A tryptophan on a strand of the DUF1905 domain-containing protein from Actinomycetota marks our site, a cluster of aromatic rings bordered by lysines and arginines. Facing it is a helical minibinder of 73 residues. All structures and binding effects here are computed rather than measured, so they may be mistaken.

Target: MSAVYSFDSELWEWTSKTSWFFLDVPESDADDIEERFGRSAAGFGSVRVEVTIGSSTWQTSIFPSKEKETYVLPVKKAIRTAEQLVAGSVARVELTVIID

Starting binder: SRSKAEYIRYLLRLLRGVDLYVYIIVHELLEDILASDDEEEREEDIEEIRELLSYDTDKTEEVIREIRRILRQ

Computed backbone of the complex, before any changes:
Amino acid sequence: MSAVYSFDSELWEWTSKTSWFFLDVPESDADDIEERFGRSAAGFGSVRVEVTIGSSTWQTSIFPSKEKETYVLPVKKAIRTAEQLVAGSVARVELTVIID
Amino acid sequence: SRSKAEYIRYLLRLLRGVDLYVYIIVHELLEDILASDDEEEREEDIEEIRELLSYDTDKTEEVIREIRRILRQ
């Protein structure tokens, strides 16, 4: 059984020599995901998901971040370009946990 | 078959001990590399991995070497 979560989140930038971008999963959704699917987690406690933002749908993983105290969702360049997202953009996210 | 998922899992084991965000980004880049038919796109992604791991020269060279070995299958 898959589970669907919908939320708004602000895109933030993580920088080393290049920049990457992430969205935070709201605490209530993250708590629910951890309770329901945390036992099935993969490396670093990651959970595999299908994500929709605007017209883009792709598969990725969310990762528990101690720093953010929630799951973080990476948003790769192809998606950011297609959906015109930059740091500070608020995205409407539909997230479906993939279990099987 | 010895799938892309198995290769990715193998390559990610070489990343034990790295920062969480480096791990996440390299994971995303590896998925793109193994899914791409475009050599130029793959090389761009490989160079990004090299930059992310540049703080550890031995690990960087090992990871890049193994990526290229898998792509030559």

That tryptophan is the target's W20. The binder's second helix lies across it and the neighbouring rings, while the third helix reaches the loop carrying target T18. Each round modifies the running best, beginning with this design, and only improvements carry forward.

## Round 1: I24L, E31D, L52I

On the second helix, I24 touches target F22, F63 and P74, and E31 pairs with target R48. On the third, L52 rests on target W14. With these substitutions, affinity will probably decrease.

D31 keeps the salt bridge, but L24 loses target P74 and I52 trades target W14 for T18. Even these conservative changes in shape may loosen the hydrophobic fit.

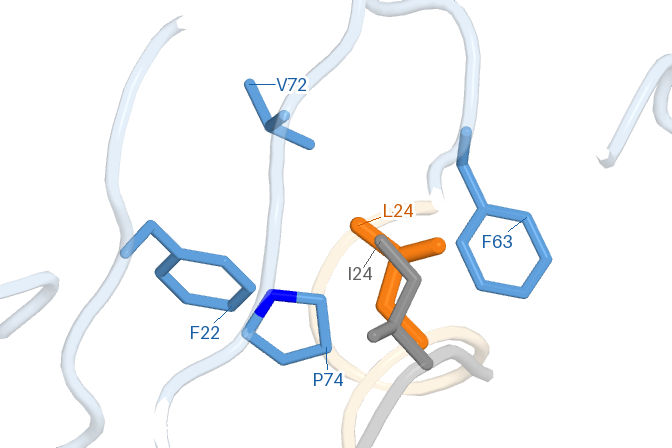
I24L near target F22, F63 and P74, with the old side chain gray, the new one orange and target residues blue. These views use one predicted model apiece and draw its polar contacts as dashes; only those that persist from model to model count as bonds in the text.

## Round 2: E28D, D32R, E48Q

The binder's E28 touches target W20 and P74 and hydrogen-bonds to T60. D32 pairs with target K76, and E48 hydrogen-bonds to target T18 and W20. When you replace all three, predicted affinity falls sharply.

D28 turns to target S46, S61 and F63, and Q48 only grazes target K76. R32 approaches target R48, which loses its salt bridge, so repulsion may contribute.

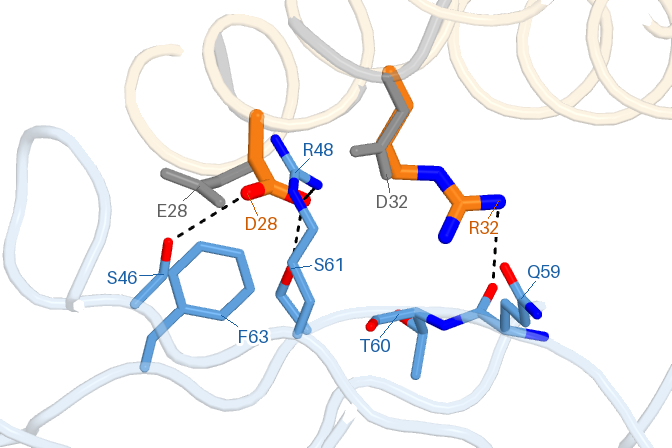
E28D and D32R near target S46, R48 and S61, with the old binder overlaid on the new pose.

## Round 3: V18P, D19L, Y23D

The binder's loop residues V18 and D19 brush target F44 and W14 respectively, while Y23 lies against target F44 and F63. The predicted outcome is a large loss of affinity.

No reliable bound arrangement emerges. Proline may distort the loop, or aspartate may sit poorly beside phenylalanines.

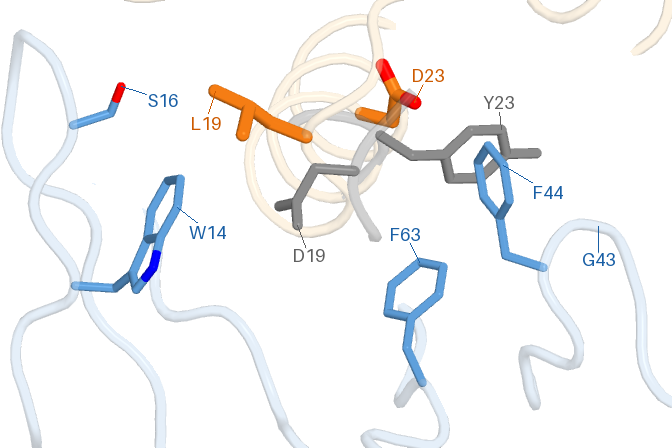
Y23D and D19L with target W14, F44 and F63.

## Round 4: I25A

I25, on the second helix, nestles among target W14, W20 and F22. With alanine there, affinity will probably drop.

A25 reaches only target W20. In this background, apparently nothing makes up for the lost packing.

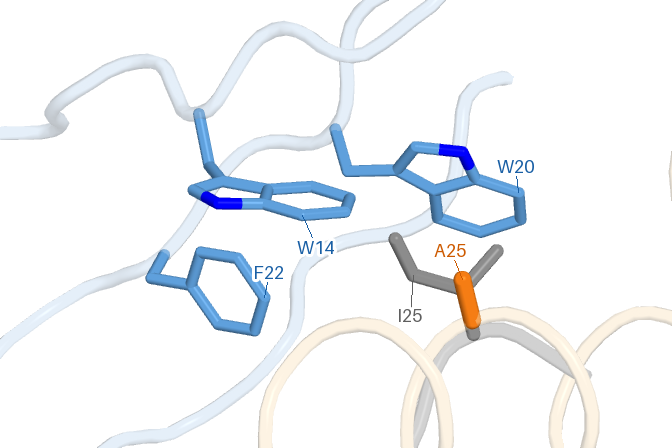
I25A beside target W14, W20 and F22.

## Round 5: E28T

E28 lies across target W20 and P74 and hydrogen-bonds to T60. When you put threonine there, predicted affinity rises, making this the running best.

T28 gives up the hydrogen bond but keeps both packing partners, and E31 gains a hydrogen bond to target S61. An uncharged side chain probably suits this largely nonpolar spot.

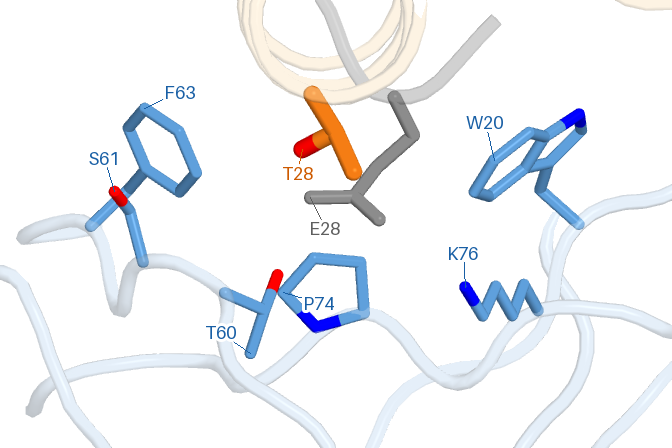
E28T near target W20, T60 and P74.

## Round 6: Y23Q, T28H, D32R

Y23 now touches target F44, T28 meets target W20 and P74, and D32 pairs with target K76. For this trio, the prediction is a gain of affinity, and all three carry forward.

H28 adds target F63, while Q23 has no lasting contact and R32 merely skims target K76. Added ring packing or removal of the tyrosine may outweigh the lost salt bridge.

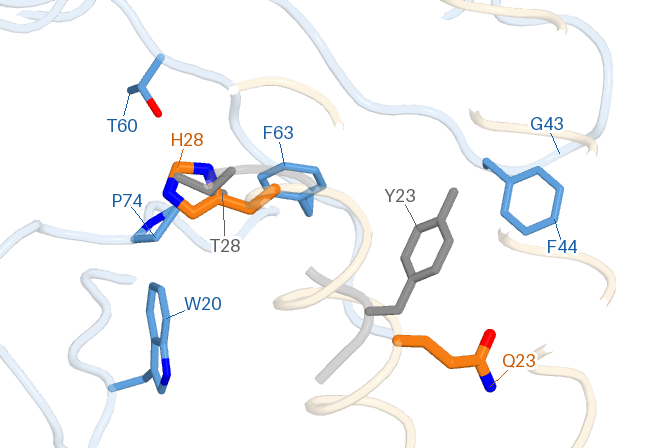
T28H and Y23Q with target W20, F44, F63 and P74.

## Round 7: Q23Y, H28T, K59M

H28 touches target W20, F63 and P74, while neither Q23 nor the fourth helix's K59 holds onto the target. After these substitutions, affinity will probably decrease.

Y23 regains target F44, T28 loses target F63, and M59 stays uninvolved. Either reversal could be responsible, as could an effect on the binder's fold.

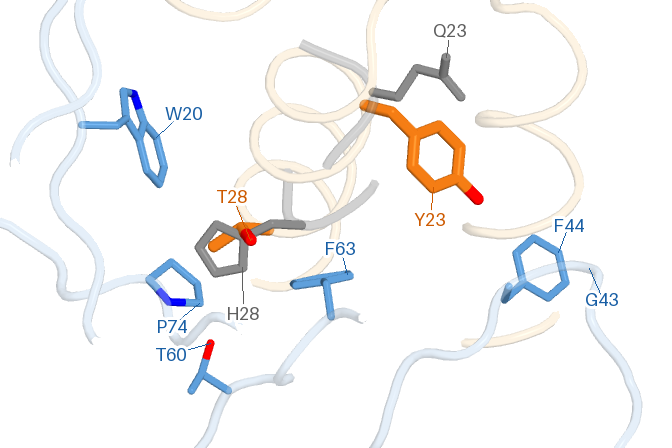
H28T and Q23Y near target W20, F44 and F63.

## Round 8: V22I, L29G, E51D

V22 rests on target W14 and L29 on target W20, while E51 grazes target K17 and T18. When you make these substitutions, predicted affinity falls steeply.

The binder cannot be placed with confidence. Glycine at 29 plausibly uncovers the tryptophan and weakens the helix, though it is not tested alone.

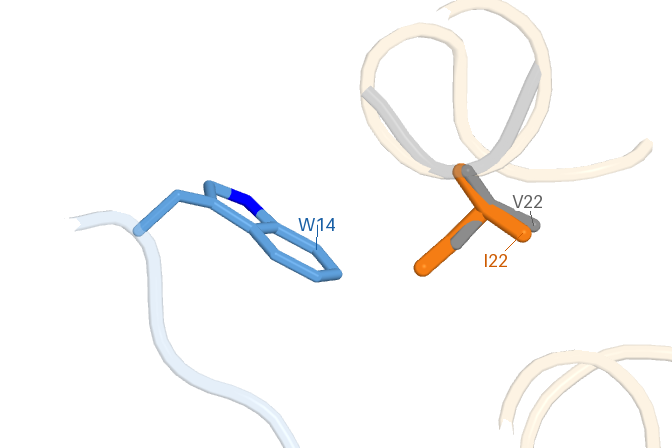
V22I beside target W14, with the variant overlaid on the earlier pose.

## Round 9: D19M, V22M, I25E

D19 brushes target W14, V22 leans on it, and I25 contacts target W14, W20 and F22. The predicted result is a large loss of affinity.

Again there is no dependable pose. A likely contributor is E25, which would bring a charge into the aromatic cluster.

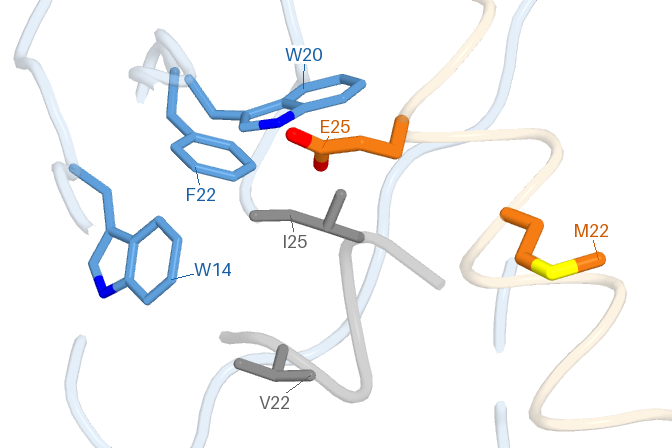
I25E and V22M near target W14, W20 and F22, overlaid on the earlier pose.

## Round 10: Q23Y

Q23 has no persistent partner on the target. With tyrosine restored on its own, affinity will probably decrease greatly.

Y23 reaches target F44 and F63, but the binder shifts. Its L12 leaves target F44, and its Y21 loses hydrogen bonds to target S65 and E67. Accommodating the ring seems to cost more than its contacts repay.

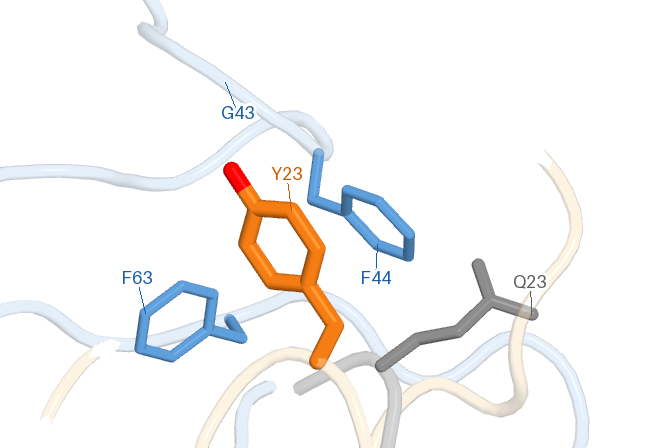
Q23Y beside target G43, F44 and F63.

## Round 11: I25G, H28T, R32D

I25 touches target W14, W20 and F22, H28 meets target W20, F63 and P74, and R32 skims target K76. When you put in these substitutions, predicted affinity rises, giving a new running best.

G25 hardly reaches target W20, T28 keeps target P74, and D32 recovers its salt bridge with target K76. The pose shifts, bringing I24 onto target F22 and P74 and D19 onto target W14. Reseating and charge pairing may explain why glycine is tolerated here although alanine was costly earlier.

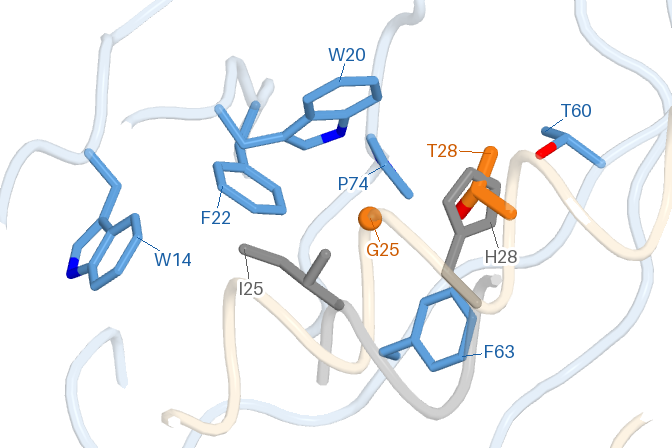
H28T and I25G with target W14, W20, F22 and P74.

## Round 12: Y7N, Q23Y, Y55D

Y7, on the first helix, has no stable target contact. Q23 now touches target F44, and the loop residue Y55 lies against target K17 and T18. The predicted outcome is a large loss of affinity.

N7 remains uninvolved, Y23 keeps target F44, and D55 pairs with target K17. However, L12 loses target F44 and D19 loses target W14, suggesting that tyrosine at 23 again disturbs its neighbours.

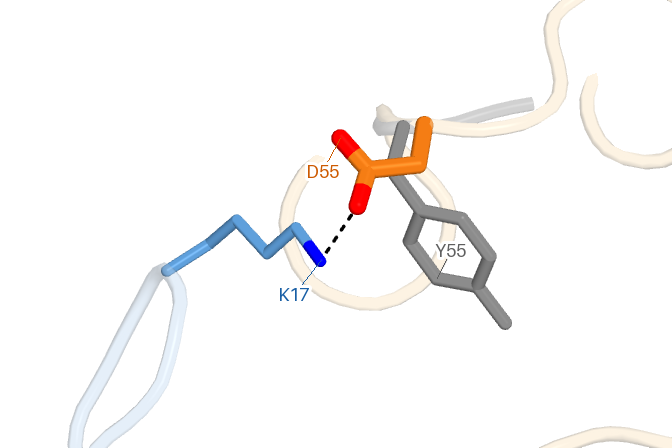
Y55D beside target K17, with the old binder overlaid on the new pose.

## Round 13: D19R, I24T, E51M

D19 contacts target W14, I24 sits among target F22, F63 and P74, and E51 brushes target T18. With these replaced, affinity will probably plunge.

The binder adopts a different pose, with R19 and T24 disengaged and M51 against target W20 and F63. Losing the hydrophobic anchor at 24 is a plausible cause.

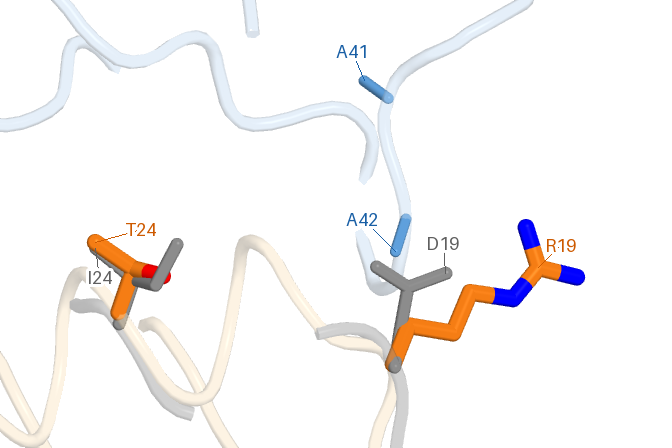
I24T and D19R with target A41 and A42, the old binder overlaid on the new pose.

## Round 14: Q23Y, L34F, Y55D

Q23 touches target F44, L34 lacks a steady partner, and Y55 covers target K17 and T18. When you introduce this set, predicted affinity falls sharply.

Y23 meets target F44 and F63, F34 adds no contact, and D55 pairs with target K17. L12 and D19 lose their contacts as in round 12, pointing toward the shared substitutions.

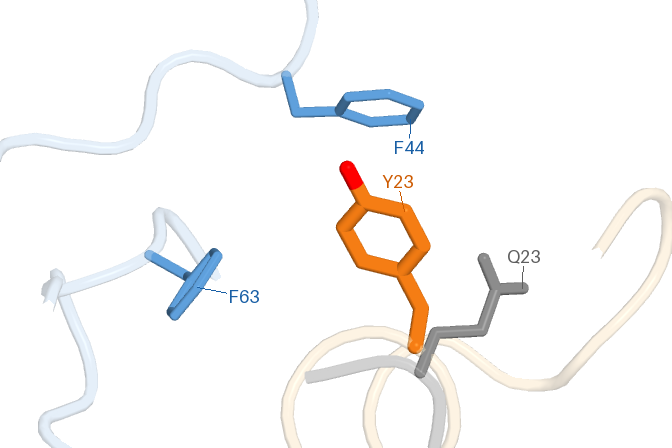
Q23Y near target F44 and F63.

## Round 15: L29I, E31A, E48V

L29 touches target W20 and K76, and E31 engages target R48 and S61. E48 lies against target W20, K76 and K77 and pairs with target R80. The prediction is a large loss of affinity.

No convincing complex forms in the model. Removing acids that complement the target's positive border probably contributes.

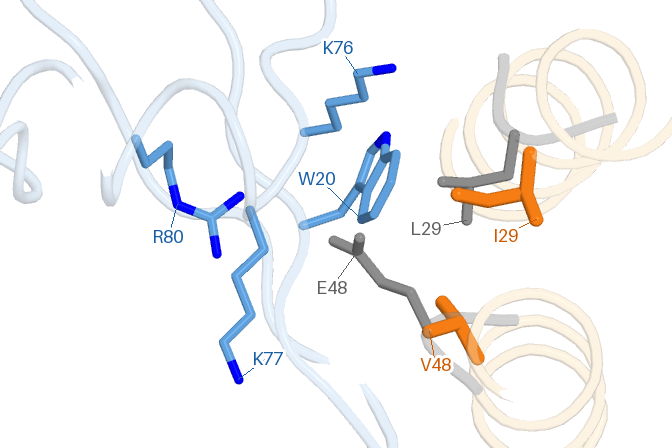
E48V and L29I with target W20, K76, K77 and R80.

## Round 16: Y55D

This time Y55, resting on target K17 and T18, changes alone. With aspartate there, affinity will probably decrease.

D55 keeps target K17 but loses T18, and Y21 no longer packs against target E67. The broad ring likely covers this loop better. The milder loss suggests that the accompanying substitutions added harm in rounds 12 and 14.

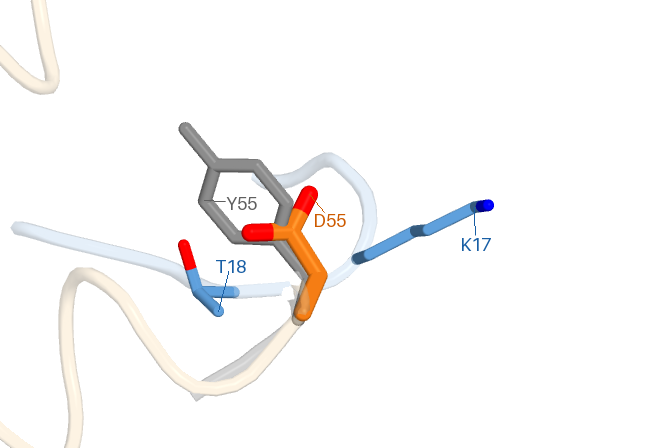
Y55D beside target K17 and T18.

## Round 17: D19Y, L52E, Y55H

D19 touches target W14, L52 meets target W20 and makes a backbone hydrogen bond to T18, and Y55 covers target K17 and T18. When you replace them, predicted affinity falls steeply.

Y19 keeps target W14, E52 hydrogen-bonds to target S16, T18 and W20, and H55 retains only target K17. Meanwhile, E48 loses target K77. The new hydrogen bonds may not repay the cost of partly burying a charge.

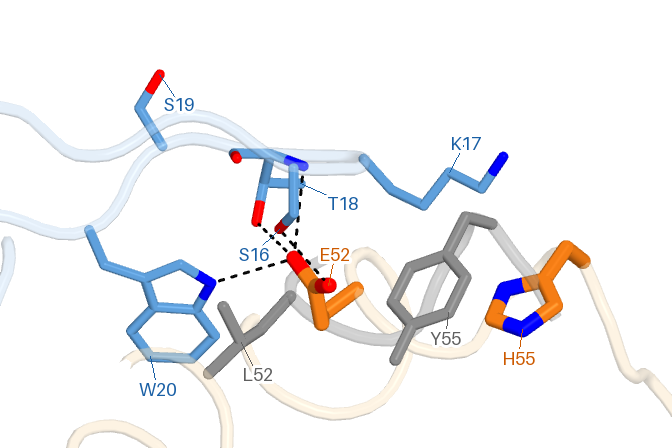
L52E and Y55H near target S16, K17, T18 and W20.

## What this target wants

The best design overall comes from round 11. It carries Y23Q, I25G and E28T, and is predicted to bind far better than the start.

Final binder: SRSKAEYIRYLLRLLRGVDLYVQIGVHTLLEDILASDDEEEREEDIEEIRELLSYDTDKTEEVIREIRRILRQ

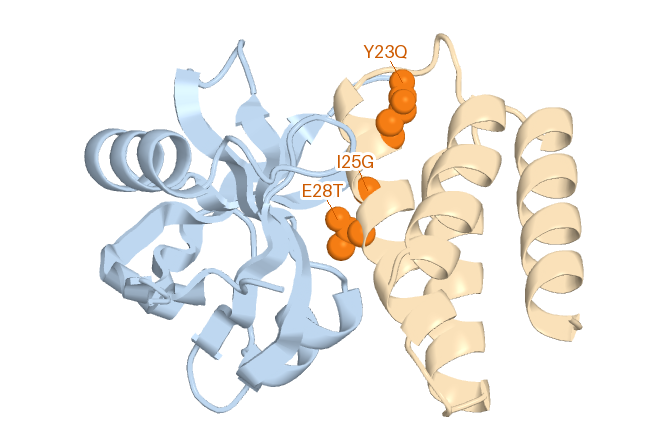
The final complex, with the target pale blue, the binder pale orange and side chains that differ from the start as orange spheres.

The predictions favor a second helix that lays nonpolar surface over the aromatic cluster: Y21 against target W12, W14 and F22, V22 against target W14, I24 among target F22, F63 and P74, and L29 against target W20. Position 28 does well uncharged, and tyrosine at 55 suits the target's K17 and T18 loop. Around this core, they favor acids, with E31 facing target R48, D32 and D45 facing target K76, and E48 facing target R80. Most of these roles are inferred from contacts and combined substitutions.

The same predictions argue against tyrosine at 23, where glutamine fares better. Less directly, they discourage a polar residue at 24, a negative charge at 25 or 52, and stripping away the border acids. Shrinking position 25 depends on context: alanine alone lowers predicted affinity, while glycine is accepted in a shifted pose alongside Q23, T28 and D32.